Minibinder against a histidine phosphatase family protein: substitutions and their predicted effects

The binder covers a patch of the target that mixes charge with grease. Arginines and an aspartate lie beside a tryptophan, a tyrosine, a leucine and a proline, much of it on loops. The target is a histidine phosphatase family protein from Sphingomonadales, and the family is named for a histidine that takes part in catalysis. The binder is a 69-residue helical minibinder. No one has measured binding here: the structures and the effects described are both computed by a structure prediction model.

Target sequence: MKRLALLRHAKSDWDAGASSDFDRPICDEGRTAAQAMGRYIKHSCGEYRHALVSPARRCCETFDAVCCEFDEAPEKVLEDRIYLASAGTLLELVQAQDDGFDELLLVGHNPGLTFLALDLIRLDDNVSDRERIAAKFPTAGFVQLECDVSHWSDVCSSGCDLKLRRYPIEELS

Starting binder sequence: SEDAREAAENLVDLVKRGRPEKARSYFREASMYLPPEARRVFEKIVRDSLKGEKMSEEDKKASRKAIRL

Structure prediction before any mutation:
């Protein structure tokens, strides 16, 4: 059993004067949402020990805000290929992971995260939640998939169950 | 919409980093992802940004090619 979690970066600060998209930080509202998501993950899913994180500033800051709620920071790997990646590239990265661990947190960008989730979730599973993901995967949104495989290389289209979907508003209410 | 703005800024960044194939793939995926009204806003922002003075003519040419897909 492999567990793949997808986390979209938190809300960006468009007024911070960033010199590029890559360097754009998250805003205070976004940081608060990410911290709330970190508390949800800790108490509902357990803390992730391994993470692939886009090197974009907003993804790194989101990861830090989420993981400041954990007892121990996960092992973070900054992976350049995640920055604005297609779903196909994201799947390749997941499939290349070490089988020595069974849980992975991926922090990245849309639309690649949305399309990856929709590709991996079994077609007959959670039709309502799949449609909600297709309609919107918001900033600081979190999706956990369970894939009934022994190797990351065997993670494939329609091969996973959607176990959890949690959006920031649900955490803050 | 904020998703349209973010997608447009993301695309322009890929062009500025000299990644025209990735920019083309991103444009196609963002166009499929965004609802129709947001897609129109996205395309307008991208088109307007590509008229800017901050990119080389090669980058502008590559970006225009990417948009036409």
């Amino acid at each position: 059993m492999k567990r793949l979690a997808l986390l979209r970066h938190a809300k960006s600060d468009w007024d911070a004067g960033a010199s590029s998209d890559f360097d754009r930080p998250i805003c205070d509202e976004g940081r608060t949402a990410a911290q709330a998501m970190g508390r949800y993950i800790k108490h509902s899913c357990g803390e992730y020990r391994h993470a692939l994180v886009s090197p974009a500033r907003r993804c790194c800051e989101t990861f830090d805000a989420v993981c400041c709620e954990f007892d121990e920071a996960p092992e973070k790997v900054l992976e350049d290929r995640i920055y604005l990646a297609s779903a196909g590239t994201l799947l390749e990265l997941v499939q290349a992971q070490d089988d020595g661990f069974d849980e992975l947190l991926l922090v990245g960008h849309n639309p690649g995260l949305t399309f990856l989730a929709l590709d991996l979730i079994r077609l007959d599973d959670n039709v309502s939640d799949r449609e909600r993901i297709a309609a919107k995967f918001p900033t600081a949104g979190f999706v956990q998939l369970e894939c009934d495989v022994s190797h990351w290389s065997d993670v494939c289209s329609s091969g996973c169950d959607l176990k959890l979907r949690r959006y920031p508003i649900e955490e803050l209410s | 919409s904020e998703d349209a703005r973010e997608a447009a800024e993301n695309l322009v960044d890929l062009v500025k980093r000299g990644r025209p194939e990735k920019a083309r793939s991103y444009f196609r995926e963002a166009s499929m992802y965004l609802p129709p009204e947001a897609r129109r806003v996205f395309e307008k922002i991208v088109r307007d940004s590509l008229k800017g003075e901050k990119m080389s003519e090669e980058d502008k040419k590559a970006s225009r090619k990417a948009i036409r897909l």

Two binder helices make the contacts in the starting model. On helix 1, D3 and E6 form salt bridges with the target's R8, and E6 also pairs with R58. R5, E6 and E9 lie against W14, while N10 and L14 meet L84. On helix 2, K22 hydrogen-bonds to the backbone of Y83, Y26 covers L84 and P111, E29 and M32 reach F115, and Y33 sits among N110, P111 and T114. The starting design is the first parent sequence, and each variant below is compared with the parent sequence of its moment.

The first variant carries E6S. In the parent sequence, binder E6 sits on helix 1, forms salt bridges with target R8 and R58, hydrogen-bonds to H9 and rests against W14. In the E6S variant, recognition of the target is predicted to be poorer than in the parent sequence, which is kept. S6 still touches W14, but its links to R8, R58 and H9 are gone. The likely reason is charge: serine is short and neutral, so it cannot form a salt bridge with either arginine.

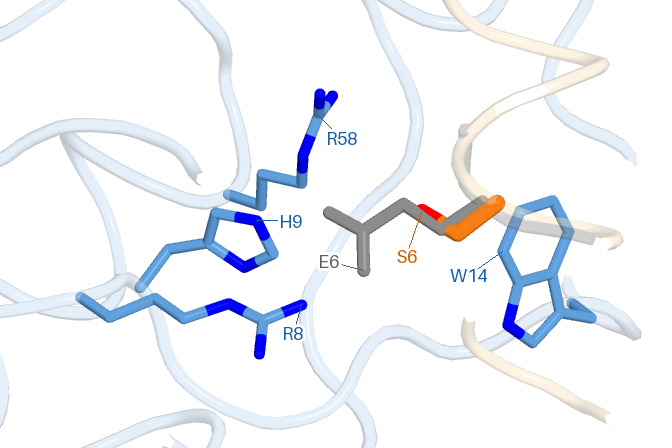
Close-up of E6S near target residues R8, H9, W14 and R58, with the old side chain in gray, the new one in orange and the target's residues in blue. Here and below, any dashes link polar atoms that lie close in one sampled model; only those that persist from model to model count as bonds in the text.

The next variant combines D3W and K22V. Binder D3, near the start of helix 1, has a salt bridge with target R8; K22, at the start of helix 2, hydrogen-bonds to the backbone of Y83. Grafting D3W and K22V onto the parent sequence is predicted to loosen its grip on the target, so the parent sequence stays. W3 only grazes R8 and V22 only grazes L84, while E6 loses its salt bridge with R58. L14 gains contact with Y83, and E29 gains a hydrogen bond to the backbone of A87. Both substitutions remove a charge that was in use, which probably matters, but the pair cannot be separated.

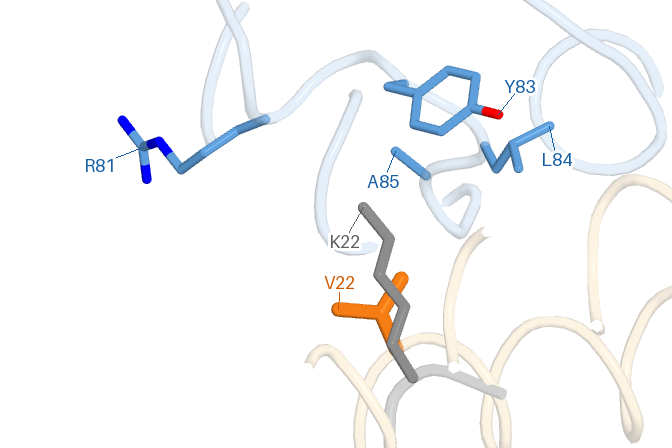
Close-up of K22V near target residues R81, Y83, L84 and A85.

R17I and A30Y come together in the following variant. Binder R17, at the end of helix 1, lies along target Y83, and A30, on helix 2, comes just within reach of P111. If the binder takes on both, its engagement with the target will likely be severely impaired, and the parent sequence is unchanged. The model does not settle on a reliable placement for this variant, so no new contacts can be read. A bulky tyrosine in place of a small alanine may crowd the interface, but the loss of R17 could contribute just as well.

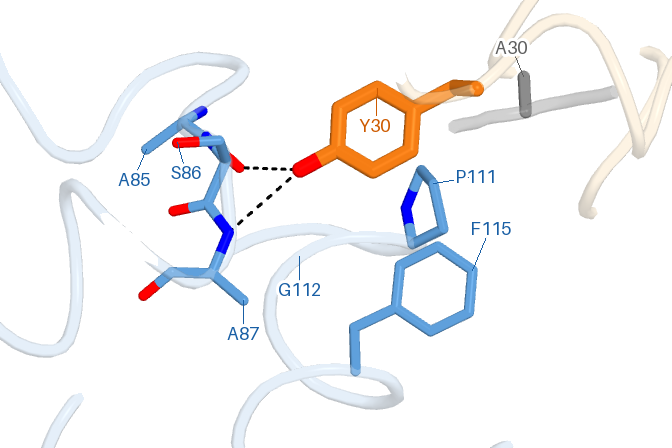
Close-up of A30Y near target residues A85, S86, A87, P111, G112 and F115.

Y33N changes a helix 2 residue that is well buried in contacts. Binder Y33 hydrogen-bonds to target N110 and lies against N110, P111 and T114. In the Y33N variant, the predicted interaction with the target is preserved, at about the level of the parent sequence, which is not replaced. N33 keeps only P111, and E29 loses its contact with S86. Asparagine is smaller and has no aromatic ring, which fits the shorter contact list. That the prediction hardly moves suggests that the lost contacts contribute little.

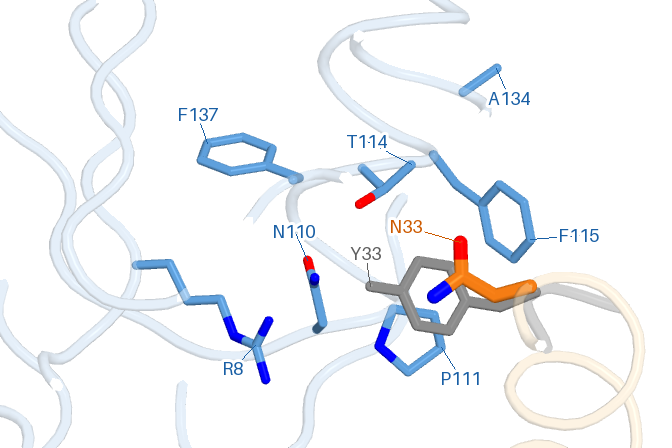
Close-up of Y33N near target residues R8, N110, P111, T114, F115, A134 and F137.

L14S is a single substitution on helix 1, where binder L14 sits against target L84. What the L14S variant does to predicted binding, relative to the parent sequence, is reduce it by a large margin, and the parent sequence stands. The model gives no dependable placement, so S14 has no contacts to report. The likely reason is polarity: leucine offers L84 a greasy partner, and serine is small and polar.

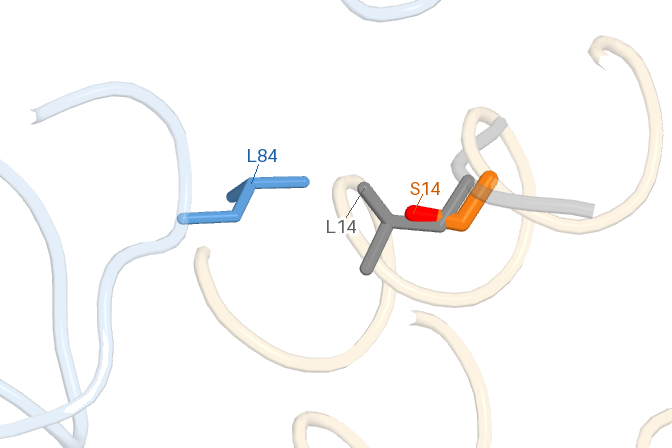
Close-up of L14S, with the variant laid onto the earlier design's pose, near target residue L84.

N10S acts one turn before L14 on the same helix. Binder N10 hydrogen-bonds to target R58 and touches L84. In the N10S variant, recognition of the target is predicted to be improved over the parent sequence, and N10S is carried forward. S10 still touches L84, but its hydrogen bond now goes to D21 instead of R58. Binder E2 also gains contact with W14. A small hydroxyl side chain probably suits this spot because it can hydrogen-bond to the acidic D21 while taking up little room.

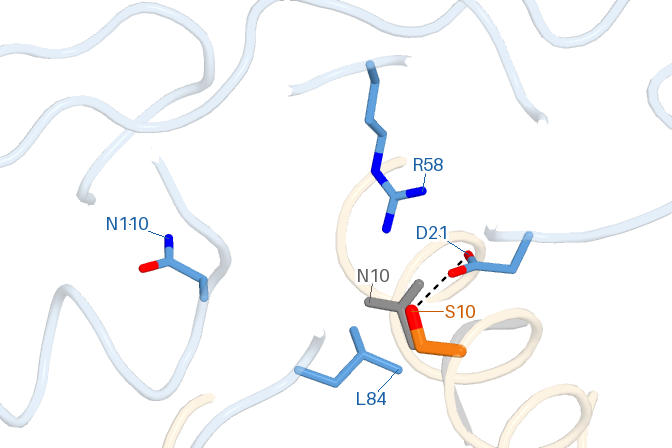
Close-up of N10S near target residues D21, R58, L84 and N110.

M32P is tried on this new parent sequence. Binder M32 lies on helix 2 and rests against target F115. Grafting M32P onto the parent sequence is predicted to loosen its grip on the target, and the substitution is dropped. P32 holds no lasting contact with the target. Y33 loses N110 and R17 loses Y83, although E29 and A30 now meet P111 and E29 hydrogen-bonds to the backbone of A87. Proline fits poorly inside a helix, so a disturbed helix 2 is a plausible cause.

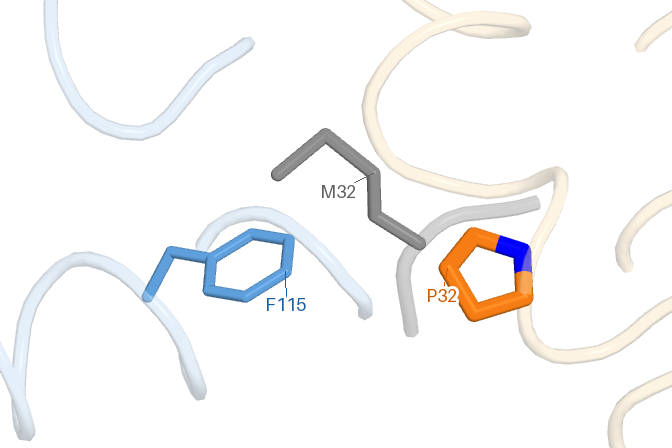
Close-up of M32P near target residue F115.

The next variant has R17L and Y26L. In the parent sequence, binder R17 now lies against both F22 and Y83 of the target, and Y26 covers L84 and P111. If the binder takes on R17L and Y26L, its engagement with the target will likely be impaired, and the parent sequence remains. L17 has no stable contact, and L26 merely skims L84 and P111. Y33 loses its hydrogen bond to N110, while E2 and D13 gain hydrogen bonds to the backbones of S12 and D21. Leucine lacks the aromatic ring of tyrosine and the charge of arginine, but which loss counts more is not resolved.

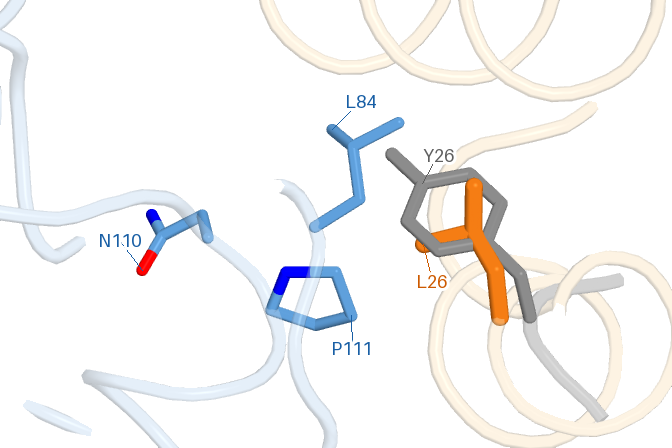
Close-up of Y26L near target residues L84, N110 and P111.

E2I and E6Q both fall on helix 1. Binder E2 touches target K11 and W14 and hydrogen-bonds to W14; E6 has its salt bridges with R8 and R58, its hydrogen bond to H9 and its contact with W14. In the variant with E2I and E6Q, the predicted interaction with the target is weakened, and neither substitution is kept. I2 hardly meets K11 or W14. Q6 stays on W14 and hydrogen-bonds to S12 and D21, but no longer pairs with the arginines. Glutamine is close to glutamate in size but neutral, so lost charge is the likely reason at position 6; the share due to E2I is unknown.

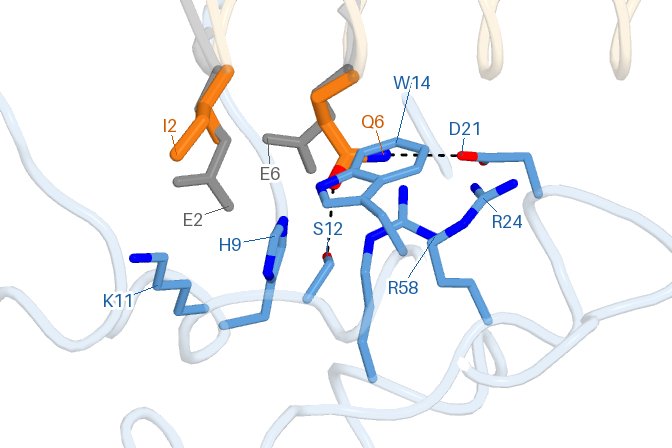
Close-up of E6Q and E2I near target residues H9, K11, S12, W14, D21, R24 and R58.

E43R and S63V lie away from the interface, on helices 3 and 4, and neither E43 nor S63 touches the target. What this variant does to predicted binding, relative to the parent sequence, is improve it, so both substitutions are carried forward. R43 and V63 do not touch the target either. The visible change is at binder E9, which now forms a salt bridge with target R24 while lying close to the like-charged D21. The contacts do not show how distant substitutions would bring this about, nor which of the two matters.

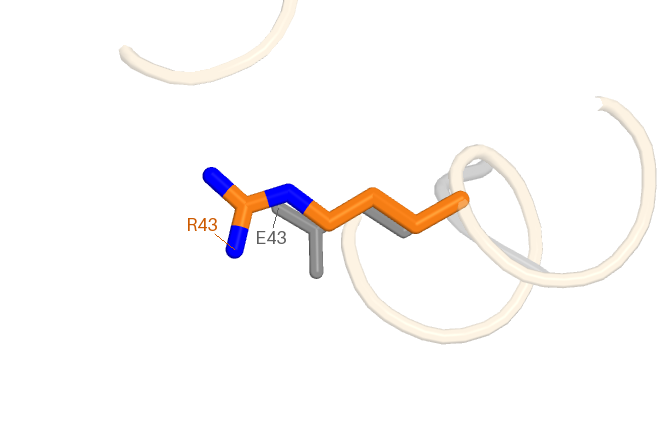
Close-up of E43R, with no target residue close enough to be drawn.

R19E and L69Q also lie off the interface. R19 is in the loop between helices 1 and 2, L69 is the last residue, and neither touches the target. In this variant, recognition of the target is predicted to be equal to that of the parent sequence, which is retained. E19 and Q69 make no contacts, in keeping with the flat result.

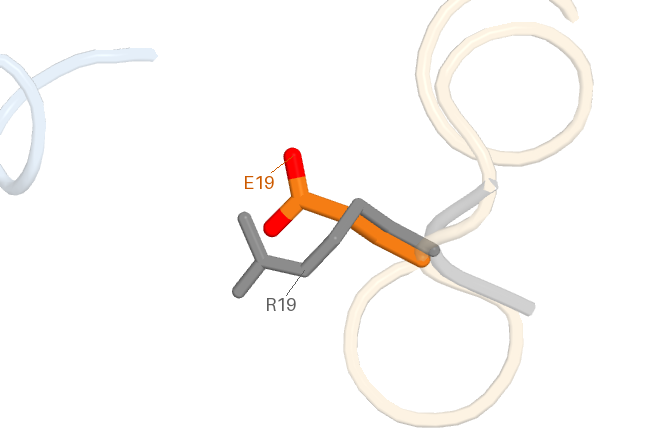
Close-up of R19E, with no target residue close enough to be drawn.

E2K and E9I return to helix 1. Binder E2 touches target K11 and W14 and hydrogen-bonds to W14; E9 rests on W14, lies near D21 and holds the salt bridge with R24. Grafting E2K and E9I onto the parent sequence is predicted to loosen its grip on the target greatly, and the parent sequence is unaltered. K2 now faces the like charge of K11. I9 touches W14 and D21 but cannot pair with R24. E6 loses R58 and S10 loses D21, despite new hydrogen bonds from K22 and E29 to the target backbone. Unfavorable charge at both positions is the probable cause, in unknown proportions.

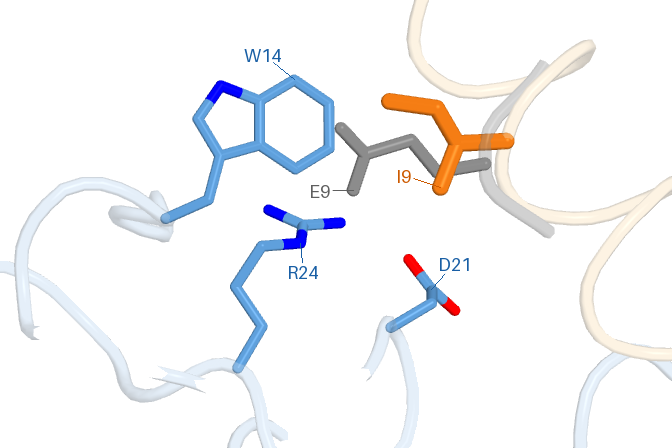
Close-up of E9I near target residues W14, D21 and R24.

S31K and A66L are next, on helices 2 and 4, at binder positions that do not touch the target. If the binder takes on both, its engagement with the target will likely be impaired, and the parent sequence holds. K31 and L66 make no contacts themselves. E9 loses its salt bridge with R24, and R17 loses Y83, while K22 gains L84 and E29 gains P111 and a hydrogen bond to the backbone of A87. The contacts give no clear reason why such remote changes should matter.

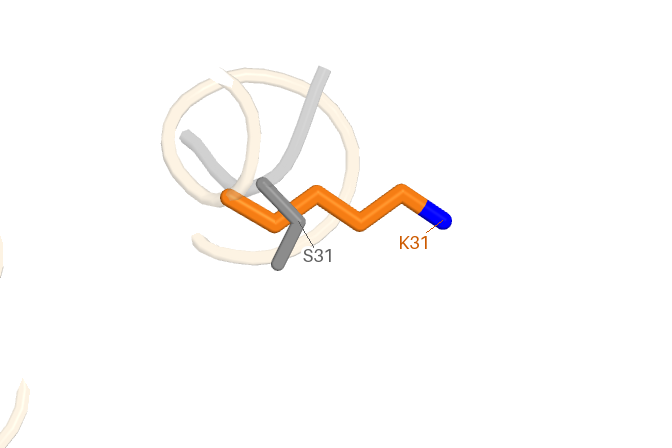
Close-up of S31K, with no target residue close enough to be drawn.

E9D and L14E share a variant. Binder E9 has its salt bridge with target R24 and its contact with W14, and L14 sits against L84. In the variant with E9D and L14E, the predicted interaction with the target is weakened, and the parent sequence is not replaced. D9 keeps the salt bridge and touches D21, but no longer meets W14. E14 still touches L84. Aspartate is shorter than glutamate, and a charged residue is a poor match for a leucine; either could explain the loss.

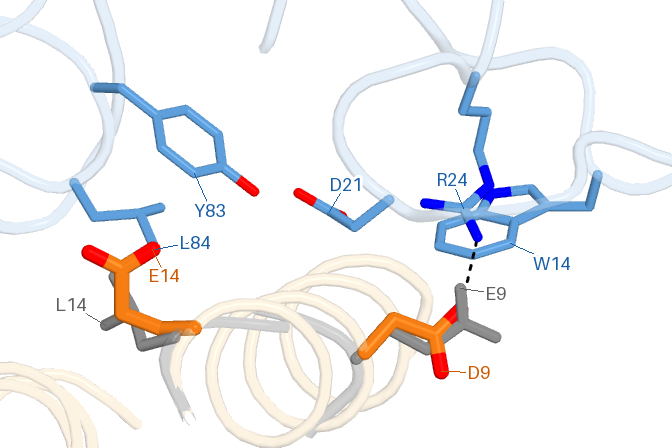
Close-up of E9D and L14E near target residues W14, D21, R24, Y83 and L84.

E9Q and E29R pair helix 1 with helix 2. Binder E9 is as just described, and E29 rests on target S86 and F115. What this variant does to predicted binding, relative to the parent sequence, is essentially nothing, and the parent sequence stays in place. Q9 hydrogen-bonds to R24 and touches D21, and E6 picks up a salt bridge with R24. R29 keeps S86 and hydrogen-bonds to the backbones of L84 and A85, while R17 loses Y83. The new polar contacts may make up for those lost.

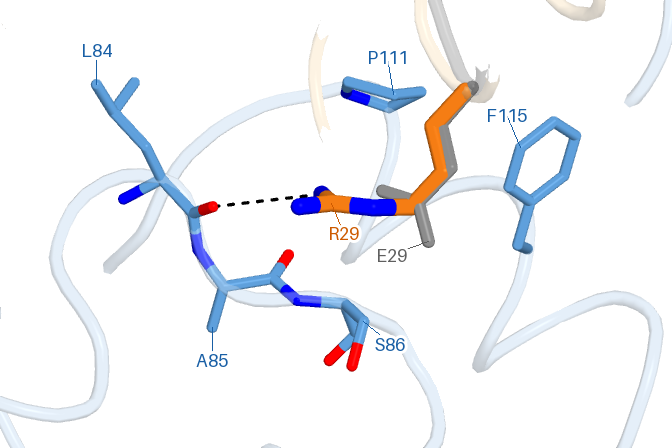
Close-up of E29R near target residues L84, A85, S86, P111 and F115.

S31K is also modelled alone. Binder S31, on helix 2, does not touch the target. In the S31K variant, recognition of the target is predicted to be poorer than in the parent sequence, so S31 is kept. K31 makes no contact, and E9 again loses its salt bridge with R24, though it now touches D21. This shows that S31K is unfavorable by itself in the model; the contacts do not say why, and any added effect of A66L stays unknown.

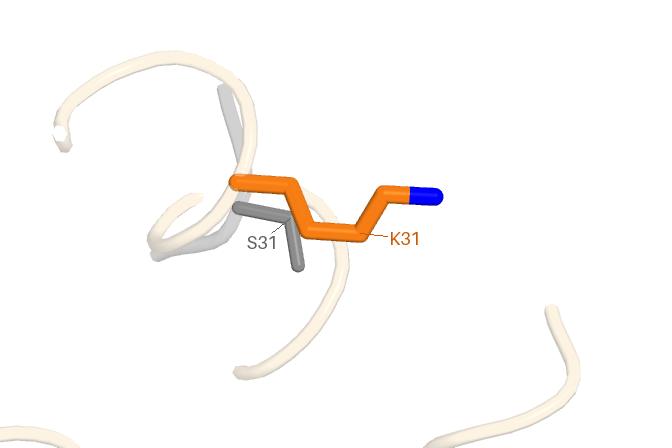
Close-up of S31K, with no target residue close enough to be drawn.

The best design overall is therefore the parent sequence that carries N10S, E43R and S63V, and it is predicted to bind far better than the starting design.

Final binder sequence: SEDAREAAESLVDLVKRGRPEKARSYFREASMYLPPEARRVFRKIVRDSLKGEKMSEEDKKAVRKAIRL

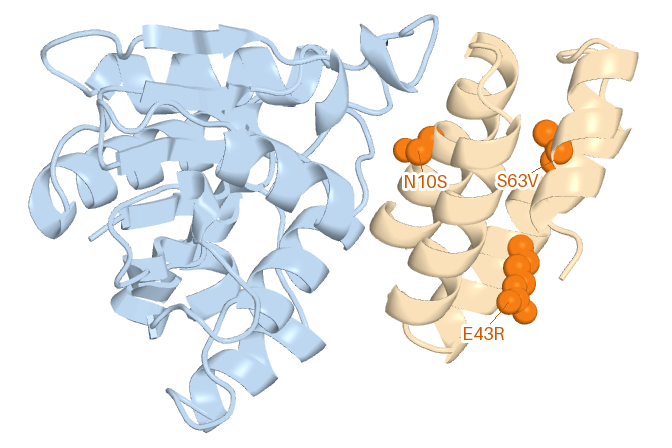
The whole final complex, with the target in pale blue, the binder in pale orange and the side chains that differ from the start as orange spheres.

For this target, the predictions favor a first helix that sets acids against arginines and a leucine against L84. Position 6 has the clearest need for an acid, to pair with R8 and R58: serine alone is worse, and glutamine is worse alongside E2I. Position 14 wants a greasy side chain, since serine alone costs a great deal and glutamate does poorly alongside E9D. Position 10 suits a small hydroxyl residue near D21. Position 9 seems to need a polar partner for R24: glutamine holds up alongside E29R, while isoleucine appears only in a much worse pair. Acids at positions 2 and 3 also look worth keeping, though they were changed only in company.

On the second helix, the predictions favor keeping K22 and the aromatic Y26, again with doubt because each was replaced together with another residue. Position 33 tolerates asparagine, and position 29 tolerates arginine, at least beside E9Q. Proline at position 32 is best avoided. R17 fares badly when replaced by a greasy residue, always in pairs, yet its contact with Y83 can disappear without a predicted loss. Finally, positions away from the target are not automatically free: E43R and S63V together help, R19E and L69Q together are neutral, and S31K hurts, none of which the contacts fully explain.